# Mutations at the interface of an antibody Fv and a bacterial cation transporter

## The starting design

The starting design is an antibody Fv that sits against the helices and an adjoining strand of its target, a cation transporter from the Bacteroidota/Chlorobiota group, possibly a single domain of it.

Starting design: VH: EVQLQQFGAELVKPGASVKISCKASGYTSTKRFMDWVKQSHGKSLEWIGDIIPRSGNAVYNQKFKGKATLTVDKSSSTAYMELRSLTSEDTAIYYCARDSDGDDFHWGQGTSVTVSS VL: DIVMTQSPSSLSVSAGEKVTMSCKSSQSLLSELSKVNFLAWYQQKPGQPPKLLISGASNRASGVPDRFTGSGSGTDFTLTISSVQAEDLAVYYCQNILGPPFTFGAGTKLELK

Target: MTEILSISGMSCQGCVASVQKAISRLPVEKAEVEIGKAMVEFDESKVTHHQLVEVIEDAGFEVAATW

Predicted structure:
């Protein structure tokens, strides 16, 4: 599946690289990141939404609340 | 400005382990990553792995799984890398490096590890 | 693993000359969403740690002189020094930032004649 995440705390290109690096810790198929947004393609049996949020927030960014 | 302090040189015997430190000083942040990079004499740079200081979660280059262990002591703003079962192929300079807010990437001065009998 | 290939392995030039060096990746480093290339360039002077010169293939890091220009996209990248200074003697490395692993090229050594 493909999920688009809204991410705050990203103000620069170094932030893009850091979010990309955070997502790459998970076995996703593809990740593309820009300031404020990430598009992630993944197998739902291998990666969950919660895991995506967790790795991004551990790296110091905030994913927009979905609940 | 962030400064990454690494110490000196380590002379160690084959089969031993060594634990090297990287202390962040000045402006410090627990965000993002601390990377570790190996440079053998006359050779290119190799990414060993990185650690998220906030969570202690570490990821390794497959080549260094079982060789390197990354940890962080958040209270002292110090990252550590332990190299085990040392051989002459582990003789290198080992750098820590850290991203910061503002599109910058800071490197420590490196710790020289020499493995000799 | 993404393989980074740099050429030439060394360059010998006179001060004031223009220099170009190449970095090629085994797969694209271009983000389709952001149009940013996950490629960095580093300068390493003798006895010193590497220093970031260029991020995102073309963005100069803080304090880097205007004579350093990064260009290229996808798999083919170039670092250009418009007028080489004595203090530019170093080895230059490119690194894939798409990873993992975040692999480096073998470097291009810049020497003065």
């Amino acid at each position: 599946m493909t999920e688009i995440l809204s991410i705050s705390g990203m103000s620069c290109q170094g932030c893009v690289a850091s979010v990309q690096k955070a997502i790459s810790r998970l076995p996703v198929e593809k990740a593309e990141v820009e300031i404020g947004k990430a598009m992630v393609e993944f197998d739902e049996s291998k990666v969950t939404h919660h895991q995506l949020v967790e790795v991004i927030e551990d790296a110091g960014f905030e994913v927009a609340a979905t609940w | 400005e962030v400064q990454l302090q690494q110490f000196g040189a380590e002379l160690v015997k084959p089969g031993a382990s060594v634990k090297i430190s990287c202390k962040a000083s000045g402006y410090t942040s627990t965000k993002r990553f601390m990377d570790w990079v190996k440079q053998s004499h006359g050779k290119s740079l190799e990414w060993i792995g990185d650690i998220i200081p906030r969570s202690g979660n570490a990821v390794y280059n497959q080549k260094f799984k079982g060789k390197a262990t990354l940890t962080v002591d958040k209270s002292s703003s110090t990252a550590y890398m332990e190299l085990r079962s040392l051989t002459s192929e582990d003789t290198a300079i080992y750098y820590c490096a850290r991203d910061s807010d503002g599109d910058d990437f800071h490197w420590g001065q490196g710790t020289s590890v020499t493995v000799s009998s | 693993d993404i393989v980074m290939t740099q050429s030439p392995s060394s360059l010998s030039v006179s001060a004031g000359e223009k220099v170009t060096m190449s970095c090629k990746s085994s797969q694209s480093l271009l983000s389709e969403l952001s149009k940013v290339n996950f490629l960095a360039w580093y300068q390493q002077k003798p006895g010193q740690p590497p220093k970031l010169l260029i991020s995102g293939a073309s963005n100069r890091a803080s304090g880097v002189p205007d004579r350093f220009t990064g260009s290229g996209s996808g798999t083919d990248f170039t670092l250009t020094i418009s007028s080489v200074q004595a203090e530019d003697l170093a080895v230059y490395y490119c690194q894939n930032i798409l990873g993992p692993p975040f692999t480096f090229g073998a470097g291009t050594k810049l020497e003065l004649k």

All structures and binding effects described here are computed, and none has been checked by experiment. H: and L: mark the binder's heavy and light chains, target residues have no prefix, and numbering is sequential along each chain.

The heavy chain surrounds the target's K21 and R25. H:D35 forms a salt bridge with K21, H:D50 pairs with both, and H:F33 lies against them and against S18, A22 and A59. H:I52, H:R54 and H:S55 meet D58. In CDR-L1, L:E32, L:L33 and L:S34 hydrogen-bond to the strand at E32 and V33, while L:F38 covers V16, A17 and Q20 on the helix.

## L:I97V

L:I97V leaves predicted binding about the same. This CDR-L3 isoleucine only grazes A17, and valine, a carbon shorter, keeps no lasting contact with the target. L:E32 also stops packing against the target's E32. The removed carbon appears to contribute little, and the starting design remains the running best.

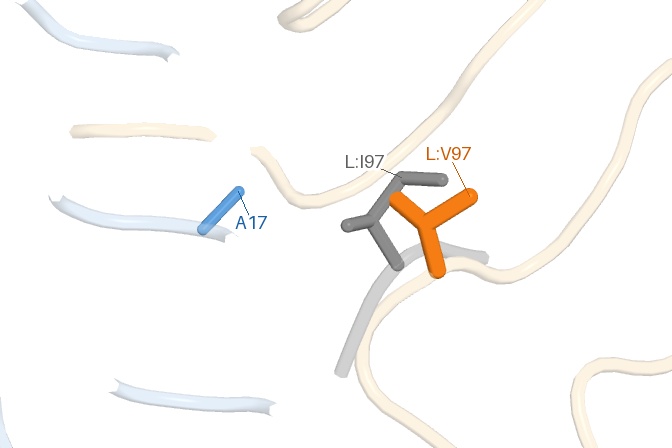
L:I97V is shown near A17, with the old side chain in gray, the new one in orange and the target residue in blue. In every panel, a dashed line is a polar contact in that particular model; the text goes by what most predictions agree on, which may be fewer bonds.

## L:V36L

The design with L:V36L is predicted to bind better. Valine at this CDR-L1 position hardly reaches Q13, whereas leucine rests against both Q13 and V16. The longer hydrophobic side chain probably closes a gap to the helix. Nearby, L:E32 loses its packing against the target's E32, and their negative charges lie close together. This design becomes the running best.

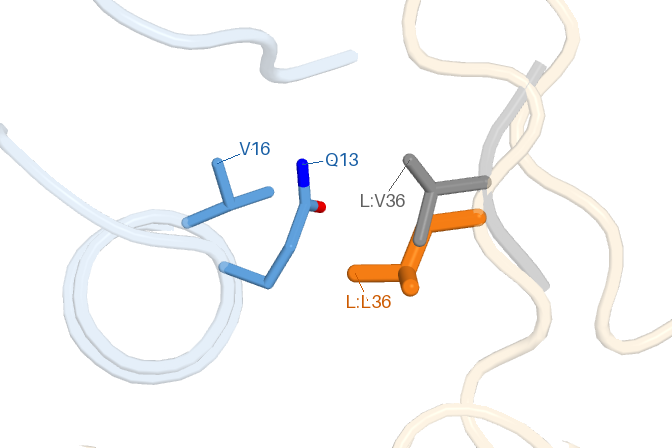
L:V36L is shown with target residues Q13 and V16.

## L:F38Y

With L:F38Y, predicted binding is weaker. Phenylalanine spans V16, A17 and Q20, but tyrosine retains only Q20. In this setting the added hydroxyl seems to cost hydrophobic contact without finding a hydrogen-bond partner on the target. The close approach of L:E32 to the like-charged E32 disappears, apparently without making up the loss. The mutation is set aside.

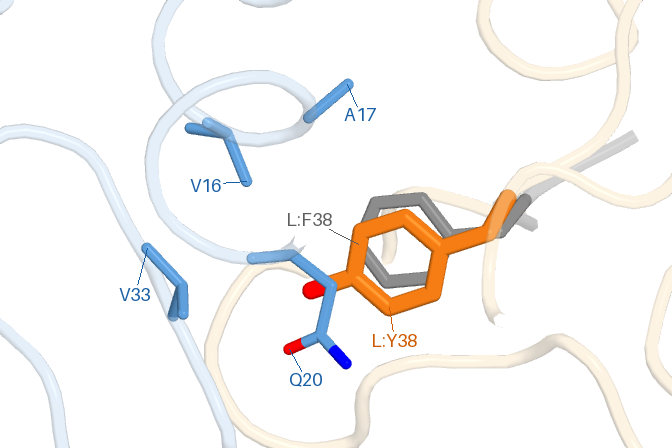
L:F38Y is shown with target residues V16, A17, Q20 and V33.

## L:F102Y

L:F102Y is predicted to be advantageous. Both rings lie against K21 from CDR-L3, so the contacts do not explain the gain. A hydroxyl might suit the charged surroundings of K21, although it makes no new hydrogen bond to the target. The running best now carries L:V36L + L:F102Y.

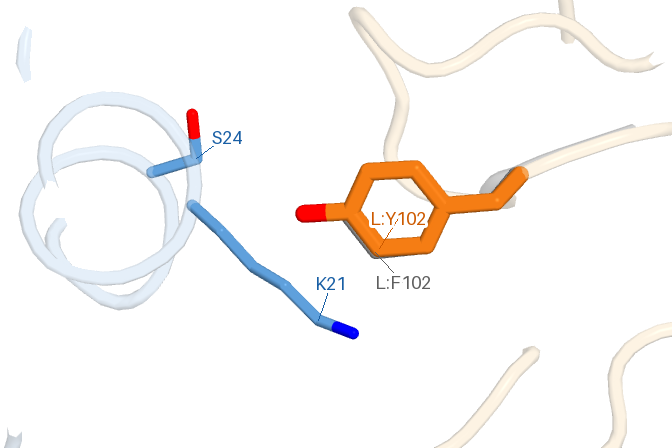
L:F102Y is shown with target residues K21 and S24.

## L:F38Y in the presence of L:Y102

On the new running best, L:F38Y is predicted to be tolerated, with little change in binding. Tyrosine now keeps A17 and Q20 and hydrogen-bonds to Q20, though it still gives up V16. The polar bond plausibly offsets the lost packing, and the comparison with the earlier design shows that a mutation's effect can depend on its background. It is not adopted here.

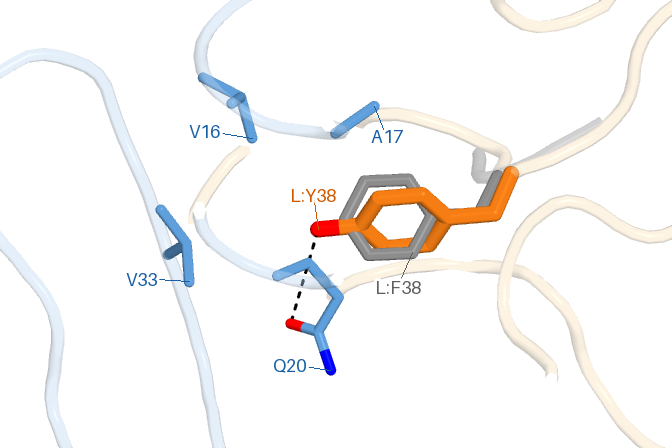
L:F38Y is shown beside V16, A17, Q20 and V33 of the target.

## L:Y102K

Predicted binding is essentially unchanged by L:Y102K. Lysine gives up the ring's contact with K21 and finds no stable partner on the target. The salt bridge from H:D35 to K21 goes too, as does the packing of H:D50 on K21 and H:F33 on A59. In exchange, H:D99 meets K21, H:S55 hydrogen-bonds to D58, and H:R32 gains a bond to the A59 backbone. These shifts may cancel, suggesting that the ring is replaceable. The running best keeps L:Y102.

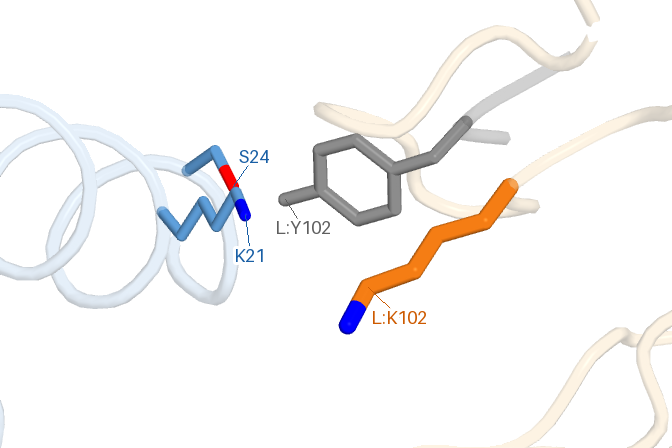
L:Y102K is shown with target residues K21 and S24.

## H:S55L + L:S31I + L:Y102G

The combination H:S55L + L:S31I + L:Y102G is predicted to bind far worse. Beforehand, H:S55 touches D58, L:S31 hydrogen-bonds to E32, and L:Y102 lies against K21. Afterward, the Fv cannot be placed reliably, so its contacts are unknown. Larger nonpolar groups beside acidic residues and a cavity beside K21 are all plausible costs, but their shares cannot be separated. None of the mutations is kept.

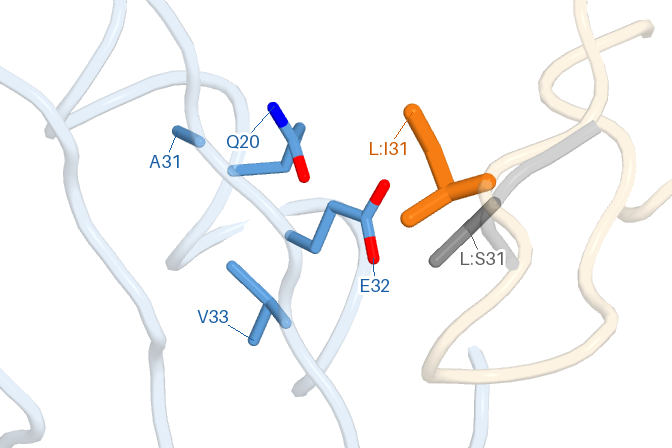
L:S31I is shown with target residues Q20, A31, E32 and V33.

## H:R32H

H:R32H is predicted to be about neutral. Like arginine, histidine at this CDR-H1 position contacts F61 and shares a backbone-to-backbone hydrogen bond with A59. It adds a further bond to the A59 backbone, without evident benefit. Arginine's length therefore seems unnecessary, and the running best is unchanged.

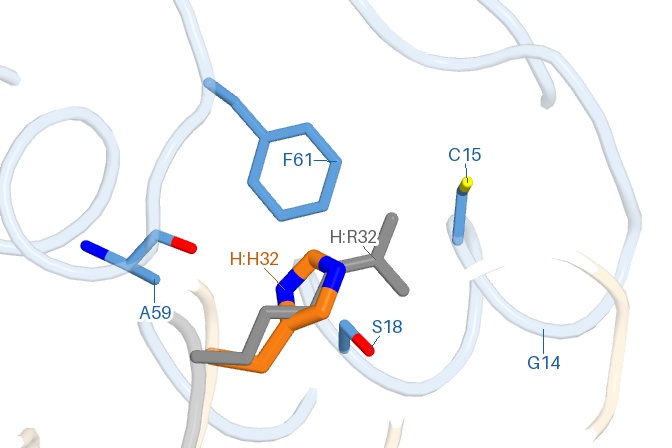
H:R32H is shown with target residues G14, C15, S18, A59 and F61.

## H:R32H + H:D101K + L:F38Y

With H:R32H + H:D101K + L:F38Y, predicted binding is stronger. In CDR-H3, H:D101 has no persistent target contact, whereas H:K101 lies along C15, G60 and F61, hydrogen-bonds to the backbones of G9 and G60, and pairs its own backbone with that of C15. Lysine seems suited to this site, offering a long hydrocarbon stem for packing and an amine for backbone carbonyls. Alongside it, H:D99 gains a salt bridge with K21 and the H:G102 backbone bonds to S18.

L:Y38 now hydrogen-bonds to Q20 while preserving the packing on V16, A17 and Q20. H:H32 loses the bond to A59 and the contact with F61, only brushing D58 and A59. H:K31 reaches D58 as H:S55 leaves it, H:R54 releases the E57 backbone, and H:D50 stops packing against K21.

The new contacts point toward H:D101K, but it is never tried alone, so the gain belongs to the combination. All three mutations enter the running best.

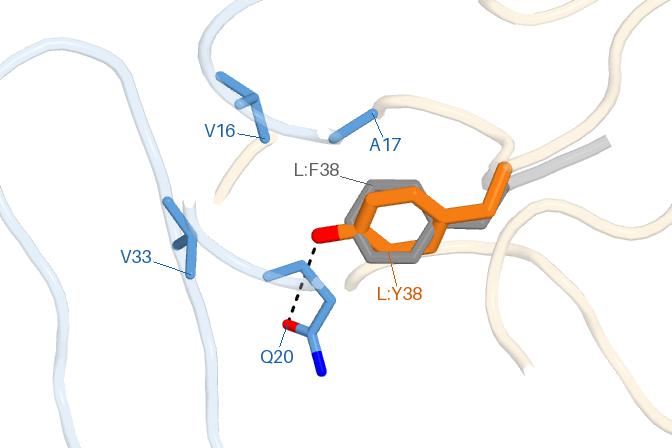
L:F38Y is shown among target residues V16, A17, Q20 and V33.

## H:S100G

H:S100G is predicted to be damaging. Neither serine nor glycine holds a contact with the target, but their neighbors change: H:D99 loses its salt bridge with K21, and H:K101 loses its backbone bond with C15. H:K31 also leaves D58, while H:D50 and H:S55 recover their earlier packing. Glycine's flexibility may unsettle the shape of CDR-H3. The serine stays.

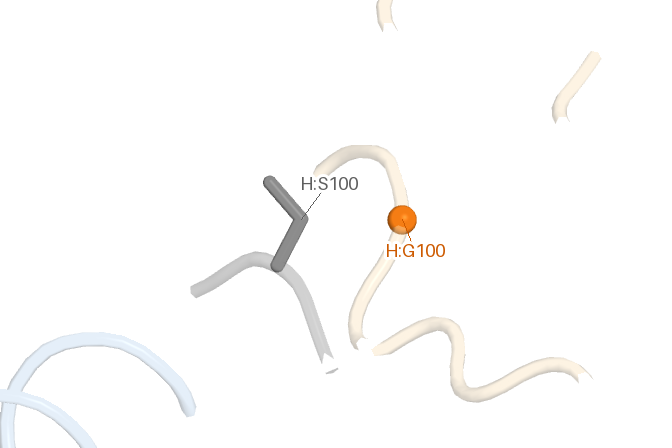
H:S100G is shown with the old binder laid onto the new pose and no target residue close enough to draw.

## H:D103S

H:D103S makes little difference to predicted binding. Aspartate at this CDR-H3 position rests against C12, and the smaller serine only skims it. Neither that contact nor the negative charge appears important. The running best retains H:D103.

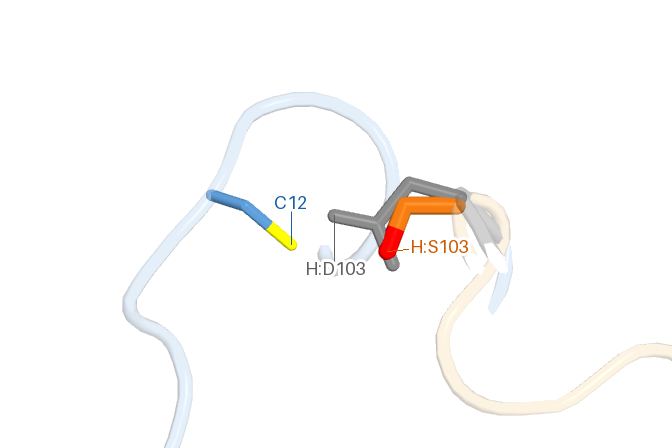
H:D103S is shown with target residue C12.

## H:K31D + H:S100G + H:D103S

The design carrying H:K31D + H:S100G + H:D103S is predicted to bind worse. H:K31 lies against D58 and G60, whereas H:D31 merely grazes A59, perhaps because D58 repels it. H:G100 stays off the target, and H:S103 lightly touches C12 and G14. H:K101 loses its backbone bond with C15 and its hold on G60, although H:D50 and H:S55 regain packing. Since H:S100G alone already weakens predicted binding, the cost of the charge reversal is uncertain. The set is discarded.

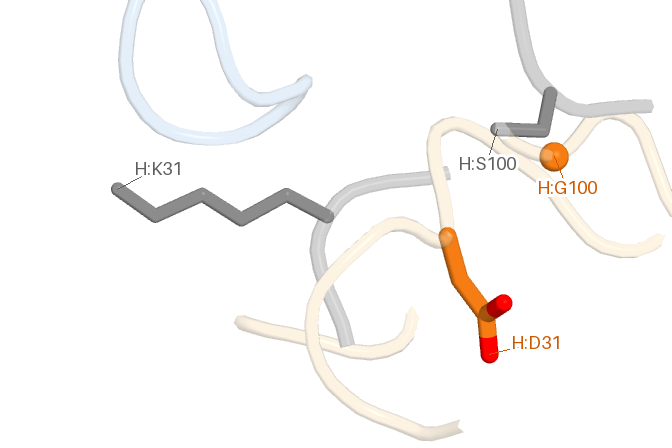
H:K31D and H:S100G are shown with the old binder overlaid on the new pose and no target residue near enough to draw.

## H:F33D + H:D99W + H:K101F

For H:F33D + H:D99W + H:K101F, predicted binding is far weaker. No dependable placement emerges, so any explanation rests on the former contacts. H:F33D removes the ring that covers K21, A22, R25 and A59. H:D99W replaces a charged partner of K21 with a bulky ring, and H:K101F removes the amine suited to the G9 and G60 backbones. Any of these could contribute, and none is carried forward.

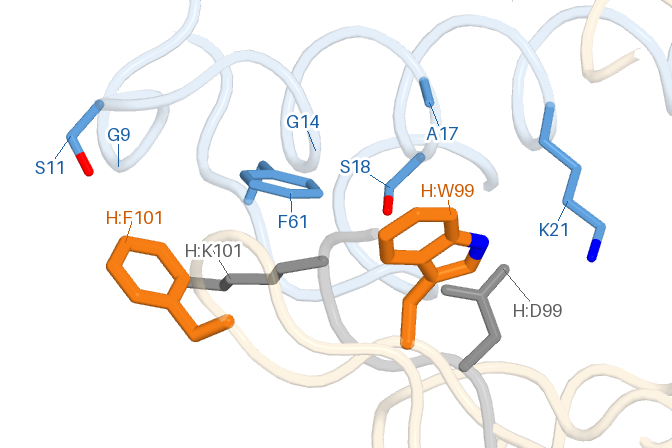
H:K101F and H:D99W are shown with target residues G9, S11, G14, A17, S18, K21 and F61.

## H:T30I

H:T30I is predicted to be severely damaging. This CDR-H1 threonine only brushes D58, and isoleucine has no sustained contact, so the local change does not explain so large an effect. Elsewhere, H:K31 leaves D58, H:K101 stops packing against G60, and H:G102 loses its bond to S18, while H:D50, H:R54 and H:S55 resume earlier contacts. The larger, nonpolar residue may alter how the heavy-chain loops sit. The running best keeps threonine.

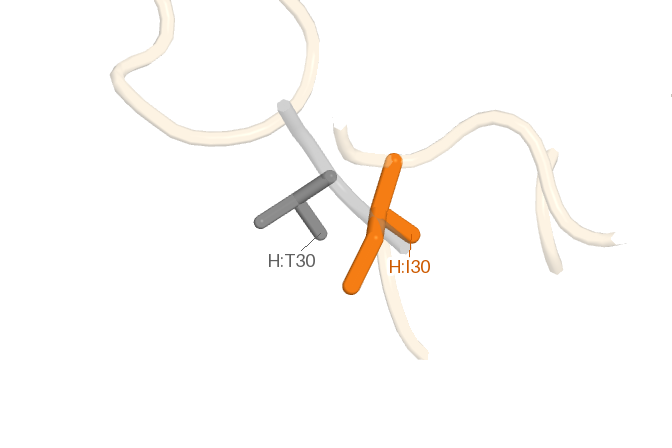
H:T30I is shown with no target residue close enough to draw.

## H:T30I + H:K31D + H:S100G

Together, H:T30I + H:K31D + H:S100G give weaker predicted binding. None of the new residues engages the target steadily, so the contacts of H:K31 with D58 and G60 disappear. H:K101 again loses G60 and its backbone bond with C15. In return, H:H32 bonds to the A59 backbone and meets F61, and H:D50 packs against K21. The predicted loss is smaller than for H:T30I alone, suggesting that these effects do not simply add. The running best stands.

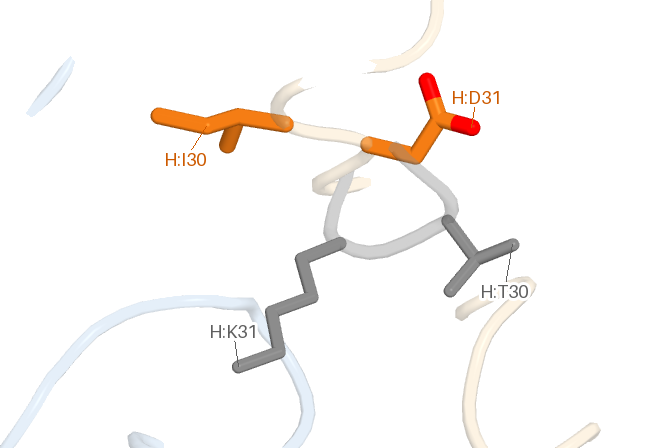
H:K31D and H:T30I are shown with the old binder superimposed on the new pose and no target residue within drawing range.

## The best design

The overall best carries H:R32H + H:D101K + L:V36L + L:F38Y + L:F102Y. It is predicted to bind far better than the starting design, and its interface is modeled with confidence.

Final design: VH: EVQLQQFGAELVKPGASVKISCKASGYTSTKHFMDWVKQSHGKSLEWIGDIIPRSGNAVYNQKFKGKATLTVDKSSSTAYMELRSLTSEDTAIYYCARDSKGDDFHWGQGTSVTVSS VL: DIVMTQSPSSLSVSAGEKVTMSCKSSQSLLSELSKLNYLAWYQQKPGQPPKLLISGASNRASGVPDRFTGSGSGTDFTLTISSVQAEDLAVYYCQNILGPPYTFGAGTKLELK

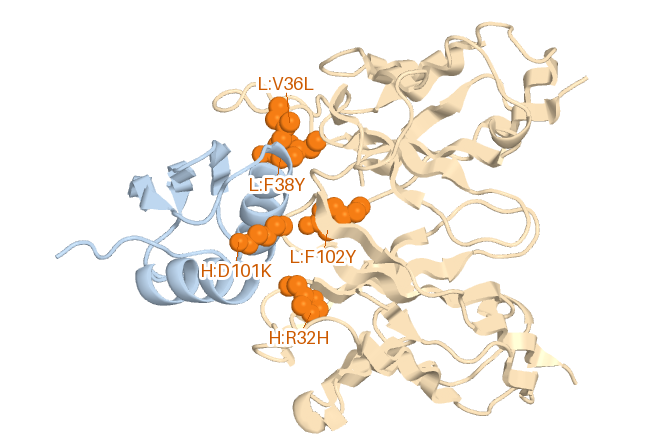
The whole final complex is shown with the target in pale blue, the binder in pale orange and the side chains that differ from the start as orange spheres.

## What this target wants from a binder

The predictions favor acidic and aromatic side chains around K21 and R25, with H:D35, H:D50 and H:D99 supplying salt bridges and H:F33 a packing surface. In the favored combination, a long hydrogen-bond donor, H:K101, reaches the backbone at G9 and G60. On the light chain, L:S31 through L:S34 hydrogen-bond along the target strand, and leucine is preferred to valine at L:36 for reaching Q13 and V16. Tyrosine is preferred to phenylalanine at L:102, where lysine is also tolerated. Tyrosine at L:38 depends on context and is acceptable in the designs where it bonds to Q20.

There is some latitude at L:97, H:32 and H:103. The predictions argue against isoleucine at H:30 and glycine at H:100, where the original small hydroxyl-bearing residues may support loop shape despite scant target contact. They also disfavor combinations that remove a ring beside K21 while replacing polar contacts with bulky hydrophobic groups.